Target, N-alpha-acetyltransferase 40 from Nosema bombycis: MIQIIKPNLNIKKWAIDLVVNNMKIYNKTPFLRYAKSKSINNPENIFLINYVDSSEFSYNAFATVRIINNILYIYEIHVESTARNKGIGSDLIKCIKNHYTNVNQIVLYVHKKNTRGIEFYKRNEFIINNEAKCDHKYHEMVFTMN

Starting design, a 69-residue minibinder: MEREKLARILQRYKREFQRLGFAASAAFDTLKAYVDMFRSKKLSLEEAREILKNDPELLAFVESEEKKE

This is the structural model for those sequences.
Amino acid sequence: MIQIIKPNLNIKKWAIDLVVNNMKIYNKTPFLRYAKSKSINNPENIFLINYVDSSEFSYNAFATVRIINNILYIYEIHVESTARNKGIGSDLIKCIKNHYTNVNQIVLYVHKKNTRGIEFYKRNEFIINNEAKCDHKYHEMVFTMN
Amino acid sequence: MEREKLARILQRYKREFQRLGFAASAAFDTLKAYVDMFRSKKLSLEEAREILKNDPELLAFVESEEKKE
């Protein structure tokens, strides 16, 4: 069950751990945890969390987004390894699309080597913006709201 | 390379992406955190070099800027 929340310290710590663990294969520097802690603790983040059941004690996926100038940016989207391939990531995106209907578009940046991530976003109707000016390691992917 | 020179080069790189509007990403949050840590001396020069090894585009920028200074 996906909810938009104000995360407590335990949820933030769990989210940082999940991001660091998921990103180790792409970034092996000793400071990844510090950098992700700063990003996840940014007060402009809107958090979405997937609770395992109605108790709301257990959670296994999250997303962070920020809205800037009527554009919604997906900063993080992560699912625990034991919960992957059950549609939870797509459910997070559907929740974002259904709740934030007044933004002009949804934008994200995905590492070019993350082919599974790129395919995931394409299945969720994101399109690569070949005209974007961003770091050459990343694709900008865009979903245009109706 | 001298610590102060690298700090100036890294700040230049960060500002370029902020100016171009790329800043709305988790990747930029990470870059910003690393630059801030290096400038505040929370990273050693060796630790900064490790970050550069994992970012070929940033490393190329640093090497290009090093020749100018």

The site had three parts. Target T29, F31, Y34 and A35 formed a largely nonpolar patch against the binder's second and third helices. Target strands carrying R66, Y73, Y75, Y109 and Y138 met the start of helix 2 and the loop before it. A polar target loop, including D135, H136 and K137, faced binder F17, F22, D55 and E57.

All structures and outcomes here came from computation, and no affinity was measured.

## Step 1: Y13K, D29W, E57Q

With Y13K, D29W and E57Q, the design was predicted to bind far more weakly. Binder D29 had formed a salt bridge with target R66 and a hydrogen bond to S39, while binder E57 had hydrogen-bonded to target H136. Binder Y13 had only grazed target D135. The variant could not be placed reliably. Trading the charge pair for a bulky tryptophan was a plausible cause, though that swap was not tested alone.

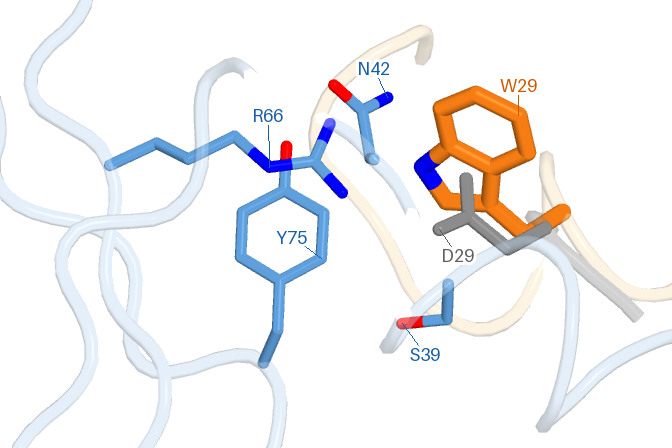
D29W beside target S39, R66 and Y75, with the old side chain gray, the new one orange and target residues blue. These views use one predicted model apiece and draw its polar contacts as dashes; the text follows the consensus of the predictions, so the two can differ.

## Step 2: F22S, A33L, D55Y

F22S, A33L and D55Y together were expected to reduce affinity sharply. The binder's F22 ring had rested against target Y109, C134 and D135, a surface too broad for serine to cover. Tyrosine could not keep binder D55's salt bridge to target K137, and leucine added bulk where binder A33 met target A35. No dependable complex emerged to show which mattered most.

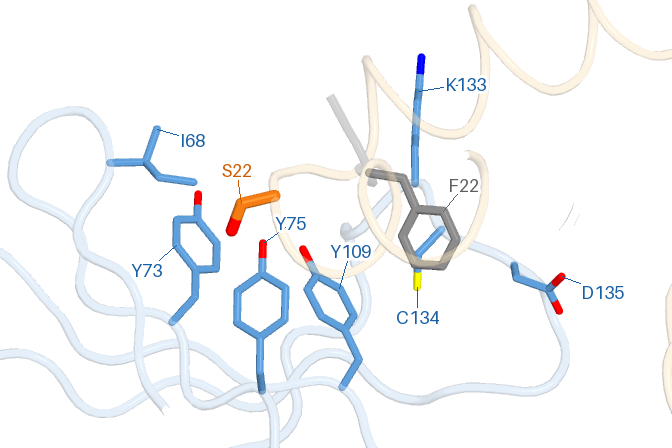
F22S, overlaid on the earlier design's pose, near target Y109, C134 and D135.

## Step 3: A33L, I51Q

Pairing A33L with I51Q was predicted to be severely damaging. Binder A33 had sat against target A35, and binder I51, in helix 3, against target T29. Leucine may have crowded the first contact, or polar glutamine may have weakened the second, but the variant's position was too uncertain to tell.

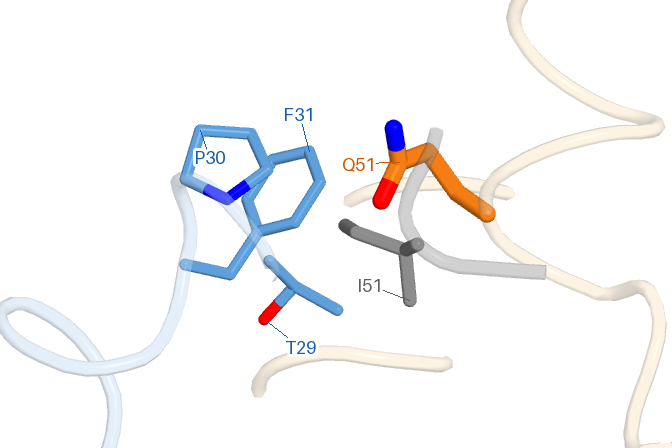
I51Q beside target T29, P30 and F31.

## Step 4: A26G, E50N

The variant carrying A26G and E50N was predicted to bind worse. Binder A26 had touched target Y75, whereas binder E50 scarcely reached target T29. The new contacts were unresolved. Glycine removes a methyl group and tends to loosen helices, so it may have both reduced packing and frayed the start of helix 2.

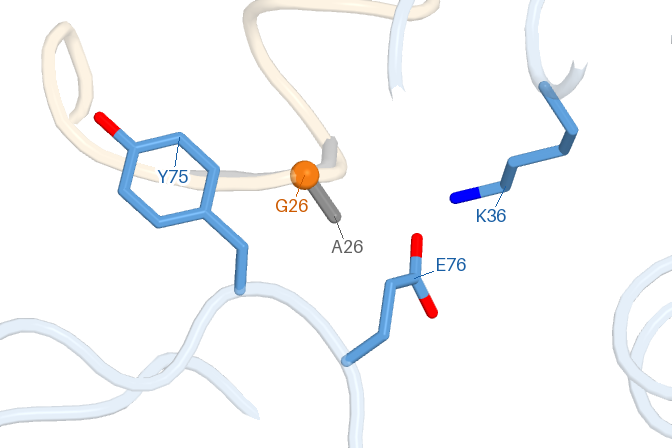
A26G beside target K36, Y75 and E76.

## Step 5: A24I, M37V

A24I with M37V was expected to reduce affinity. Binder A24 had met target Y73 from the loop, and binder M37 had lain against target F31 and Y34. The variant had no trustworthy placement. Valine is shorter than methionine and less suited to a helix, so it may have fallen short of those rings.

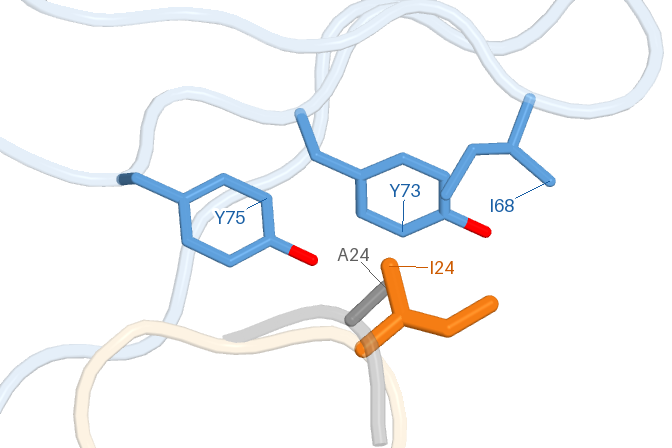
A24I beside target I68, Y73 and Y75.

## Step 6: F22I, N54I

Much weaker binding was predicted for F22I and N54I. These swaps replaced the binder's ring against target Y109, C134 and D135, and its amide against target T29. No reliable pose was found. Isoleucine kept binder position 22 hydrophobic, hinting that a flat aromatic shape mattered, although N54I could have shared the blame.

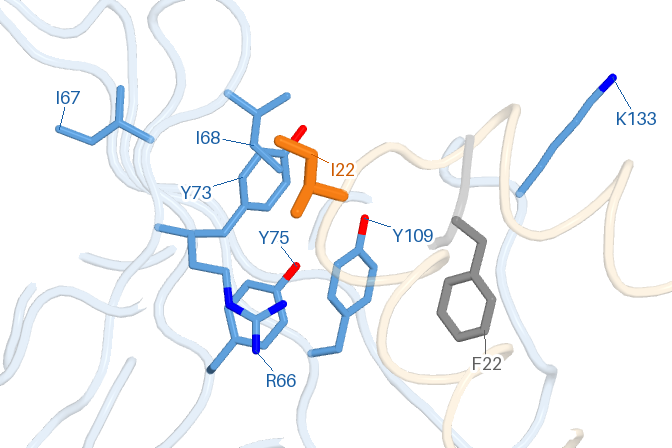
F22I, overlaid on the earlier design's pose, near target Y73, Y75, Y109 and K133.

## Step 7: F22A, E47L, E57K

The combination of F22A, E47L and E57K was predicted to bind far worse. Binder E47 had lain against target F31, and binder E57 had hydrogen-bonded to target H136 despite the nearby negative charge of target D135. Lysine could in principle have relieved that repulsion, but losing the binder's F22 ring may have outweighed any gain. The new interface could not be established.

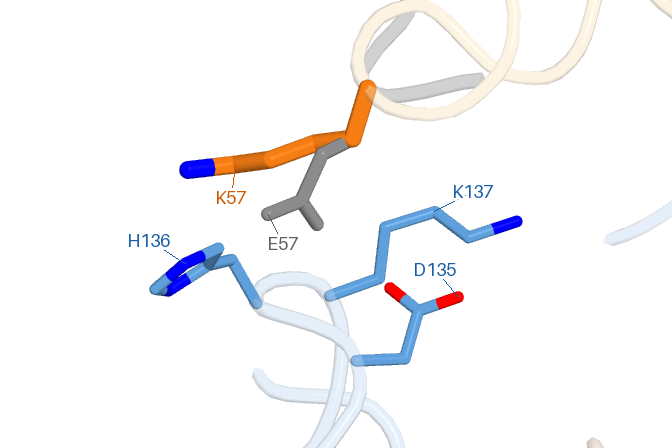
E57K beside target D135, H136 and K137.

## Step 8: Y13N, A24L

Y13N and A24L were expected to reduce affinity greatly. Binder Y13, in helix 1, had made only marginal contact with target D135, and binder A24 had adjoined target Y73. Leucine may have fitted poorly there, but with no settled pose, the contacts did not explain so large a loss.

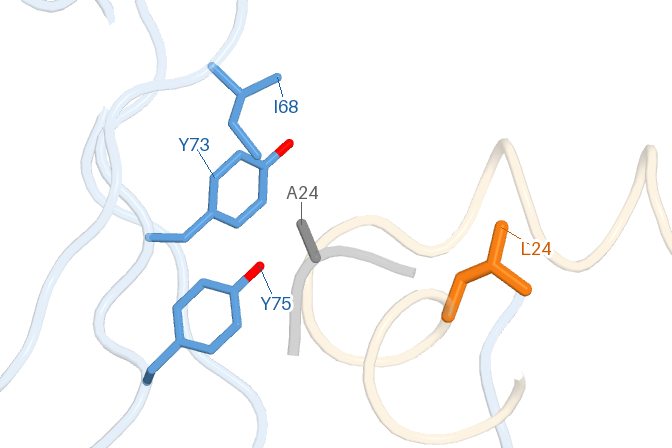
A24L, overlaid on the earlier design's pose, near target I68, Y73 and Y75.

## Step 9: I51Y, E57G

I51Y with E57G was predicted to be tolerated, leaving binding about the same. Binder Y51 kept the contact with target T29 and also reached F31, while binder G57 gave up the hydrogen bonds to target H136. Elsewhere, binder A33 gained contact with target Y34, binder D29 lost target Y75, and binder Y34 lost target T29 and A35. Gains and losses may have cancelled. The starting sequence remained the working design.

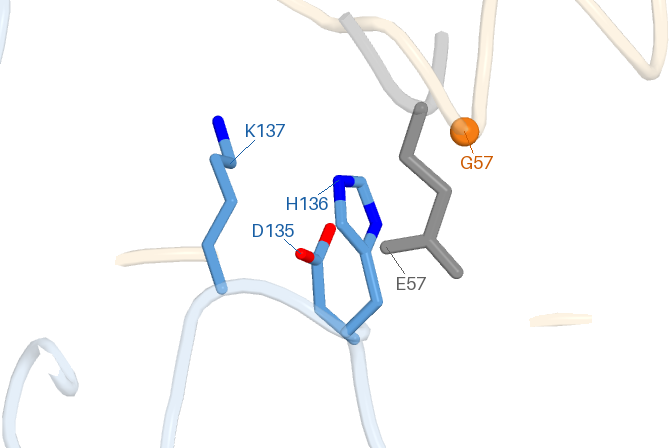
E57G beside target D135, H136 and K137.

## Step 10: A24V, S25T

Weaker binding was predicted for A24V and S25T. The original loop residues had touched target Y73 and Y109, respectively. Both replacements branch close to the backbone and may have strained the loop, though the model was too uncertain to show this.

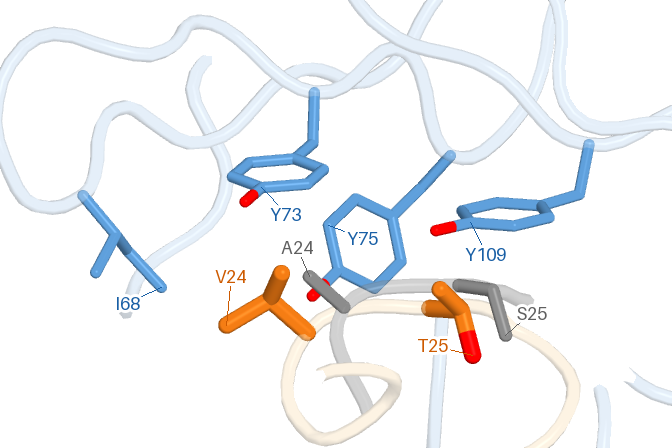
A24V and S25T beside target I68, Y73, Y75 and Y109.

## Step 11: Y13H, A26G

Y13H combined with A26G was predicted to be highly damaging. Glycine again removed the methyl that met target Y75, and the complex was unresolved. The loss exceeded that in step 4, suggesting that binder Y13 mattered more than its faint contact with target D135 implied, perhaps by supporting the binder's fold.

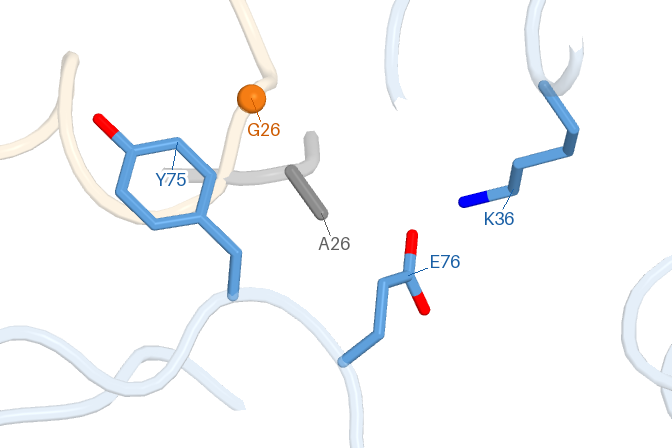
A26G with target K36, Y75 and E76.

## Step 12: A24H, T30R

A24H and T30R were expected to enhance affinity, and both entered the working design. Binder H24 kept the contact with target Y73 and added I68. Its flat, polar ring may have suited this spot better than the aliphatic side chains tried earlier. In helix 2, T30 had touched only target A35. Arginine also reached target M23 and K36 and hydrogen-bonded to Y138, although it put a positive charge beside that lysine. Either swap could have supplied the gain.

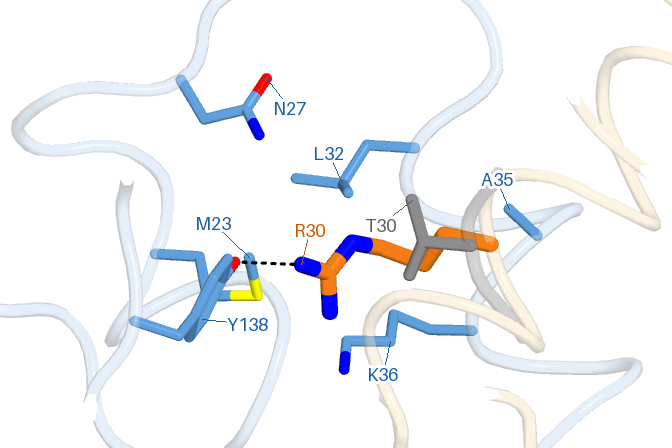
T30R among target M23, A35, K36 and Y138.

## Step 13: F22M, S25W

Adding F22M and S25W gave a variant predicted to bind far more weakly. In the working design, binder F22 had contacted target C134 and D135, and binder S25 had contacted target Y109. No credible arrangement was obtained. Flexible methionine may have been a poor substitute for the ring, and tryptophan may have been too large for the serine's space.

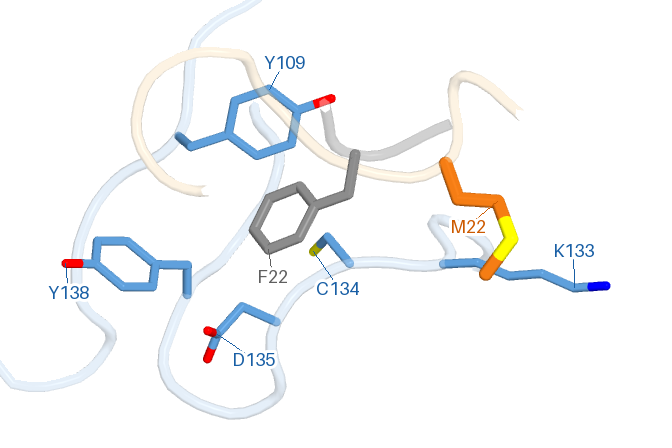
F22M beside target Y109, C134, D135 and Y138.

## Step 14: R30D, L43M

With R30D and L43M, the design was predicted to bind more tightly, and both swaps were kept. Binder D30 still lay against target A35 and K36, but now formed a salt bridge with the lysine. This plausibly outweighed losing arginine's contacts with target M23 and Y138, along with binder F17's contact with target D135. Binder M43 met target F31 as leucine had, and its contribution could not be separated.

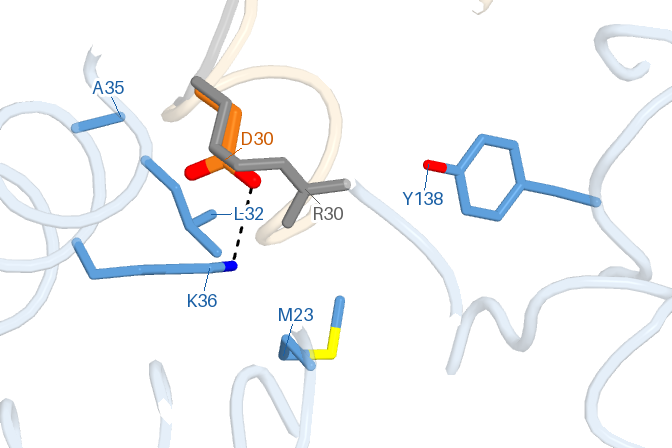
R30D among target M23, A35, K36 and Y138.

## Step 15: L20Y, A26R, M37R

L20Y, A26R and M37R were expected to reduce affinity steeply. Binder L20 had touched target K133 from the loop. The arginines put long, charged side chains where alanine had met target Y75 and methionine had covered target F31 and Y34. Crowding or burial of charge was a reasonable explanation, but the variant could not be positioned with confidence.

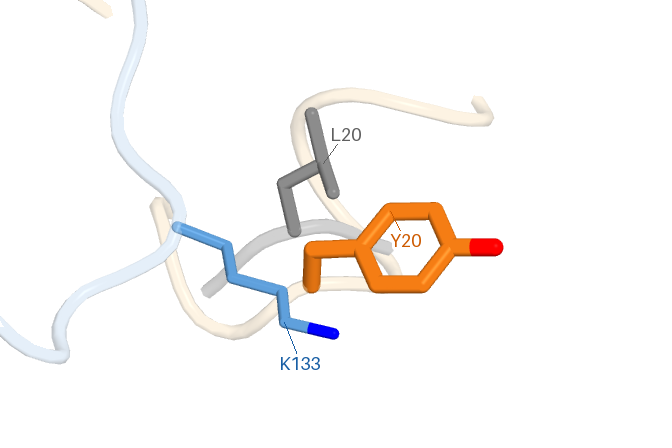
L20Y, overlaid on the earlier design's pose, near target K133.

## Step 16: A33S, M37L, N54D

A33S, M37L and N54D were predicted to be advantageous and were carried forward. Binder S33 retained contact with target Y34 and A35, and binder L37 with target F31 and Y34. Binder position 54 had no consistent partner before or after. Farther away, binder F17 gained contact with target C134 and D135, and the backbone of binder F22 gained a hydrogen bond to target Y109. Keeping position 33 small and position 37 hydrophobic may have let the binder settle better, but the local contacts did not explain the gain.

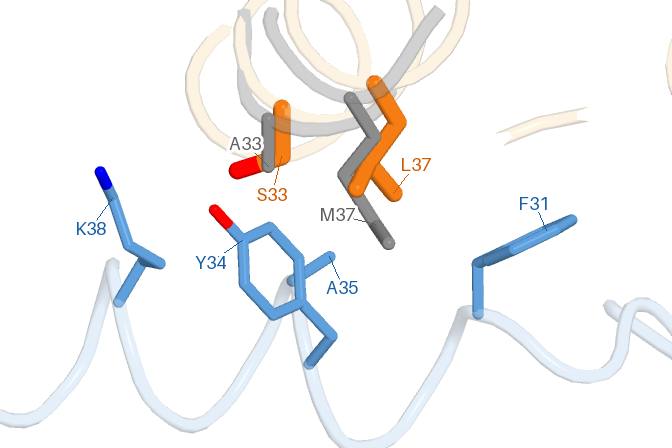
A33S and M37L beside target F31, Y34, A35 and K38.

## Step 17: A26E, D55P, E57D

The variant with A26E, D55P and E57D was predicted to bind much worse. The binder shifted on the target. Its E26 still met target Y75 and formed a salt bridge with K36, but also pressed against the like-charged target E76. Proline removed binder D55's salt bridge to target K137. Binder D57 hydrogen-bonded to the backbone of target H136 and K137 while staying near the acidic D135. Repulsion and the lost charge pair may have outweighed the new bonds.

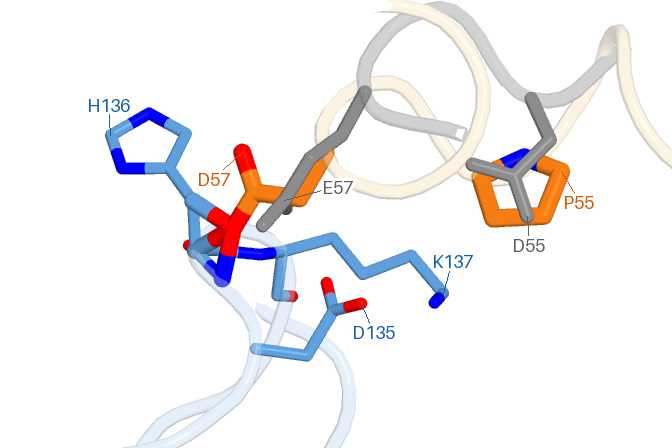
E57D and D55P beside target D135, H136 and K137.

## The resulting design

The best design came from step 16 and was predicted to bind far better than the start, from which it differed by A24H, T30D, A33S, M37L, L43M and N54D.

Final sequence: MEREKLARILQRYKREFQRLGFAHSAAFDDLKSYVDLFRSKKMSLEEAREILKDDPELLAFVESEEKKE

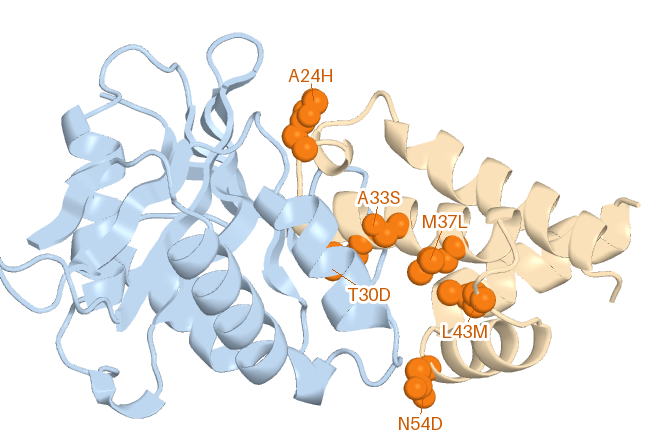
The whole final complex, with the target pale blue, the binder pale orange and side chains that differ from the start as orange spheres.

## What the predictions favored

Because every step combined swaps, preferences at single positions remained inferences. Against the target's tyrosine-rich strands and the adjoining loop, the predictions favored a binder with phenylalanine at 22, histidine at 24 and small residues at 25 and 26. Around target F31, Y34 and A35, they favored a small side chain at binder 33 and hydrophobic ones at 37 and 43, alongside the unchanged binder Y34. Binder aspartates at 29, 30 and 55 paired with target R66, K36 and K137, respectively.

Every variant that replaced binder Y13, F22, S25, A26, D29 or D55 was predicted to bind worse. The predictions also argued against branched aliphatic residues at binder 24, leucine at 33, and valine or arginine at 37. Overall, they favored close packing against the target's aromatic rings, with acidic side chains facing its basic residues and kept clear of target E76.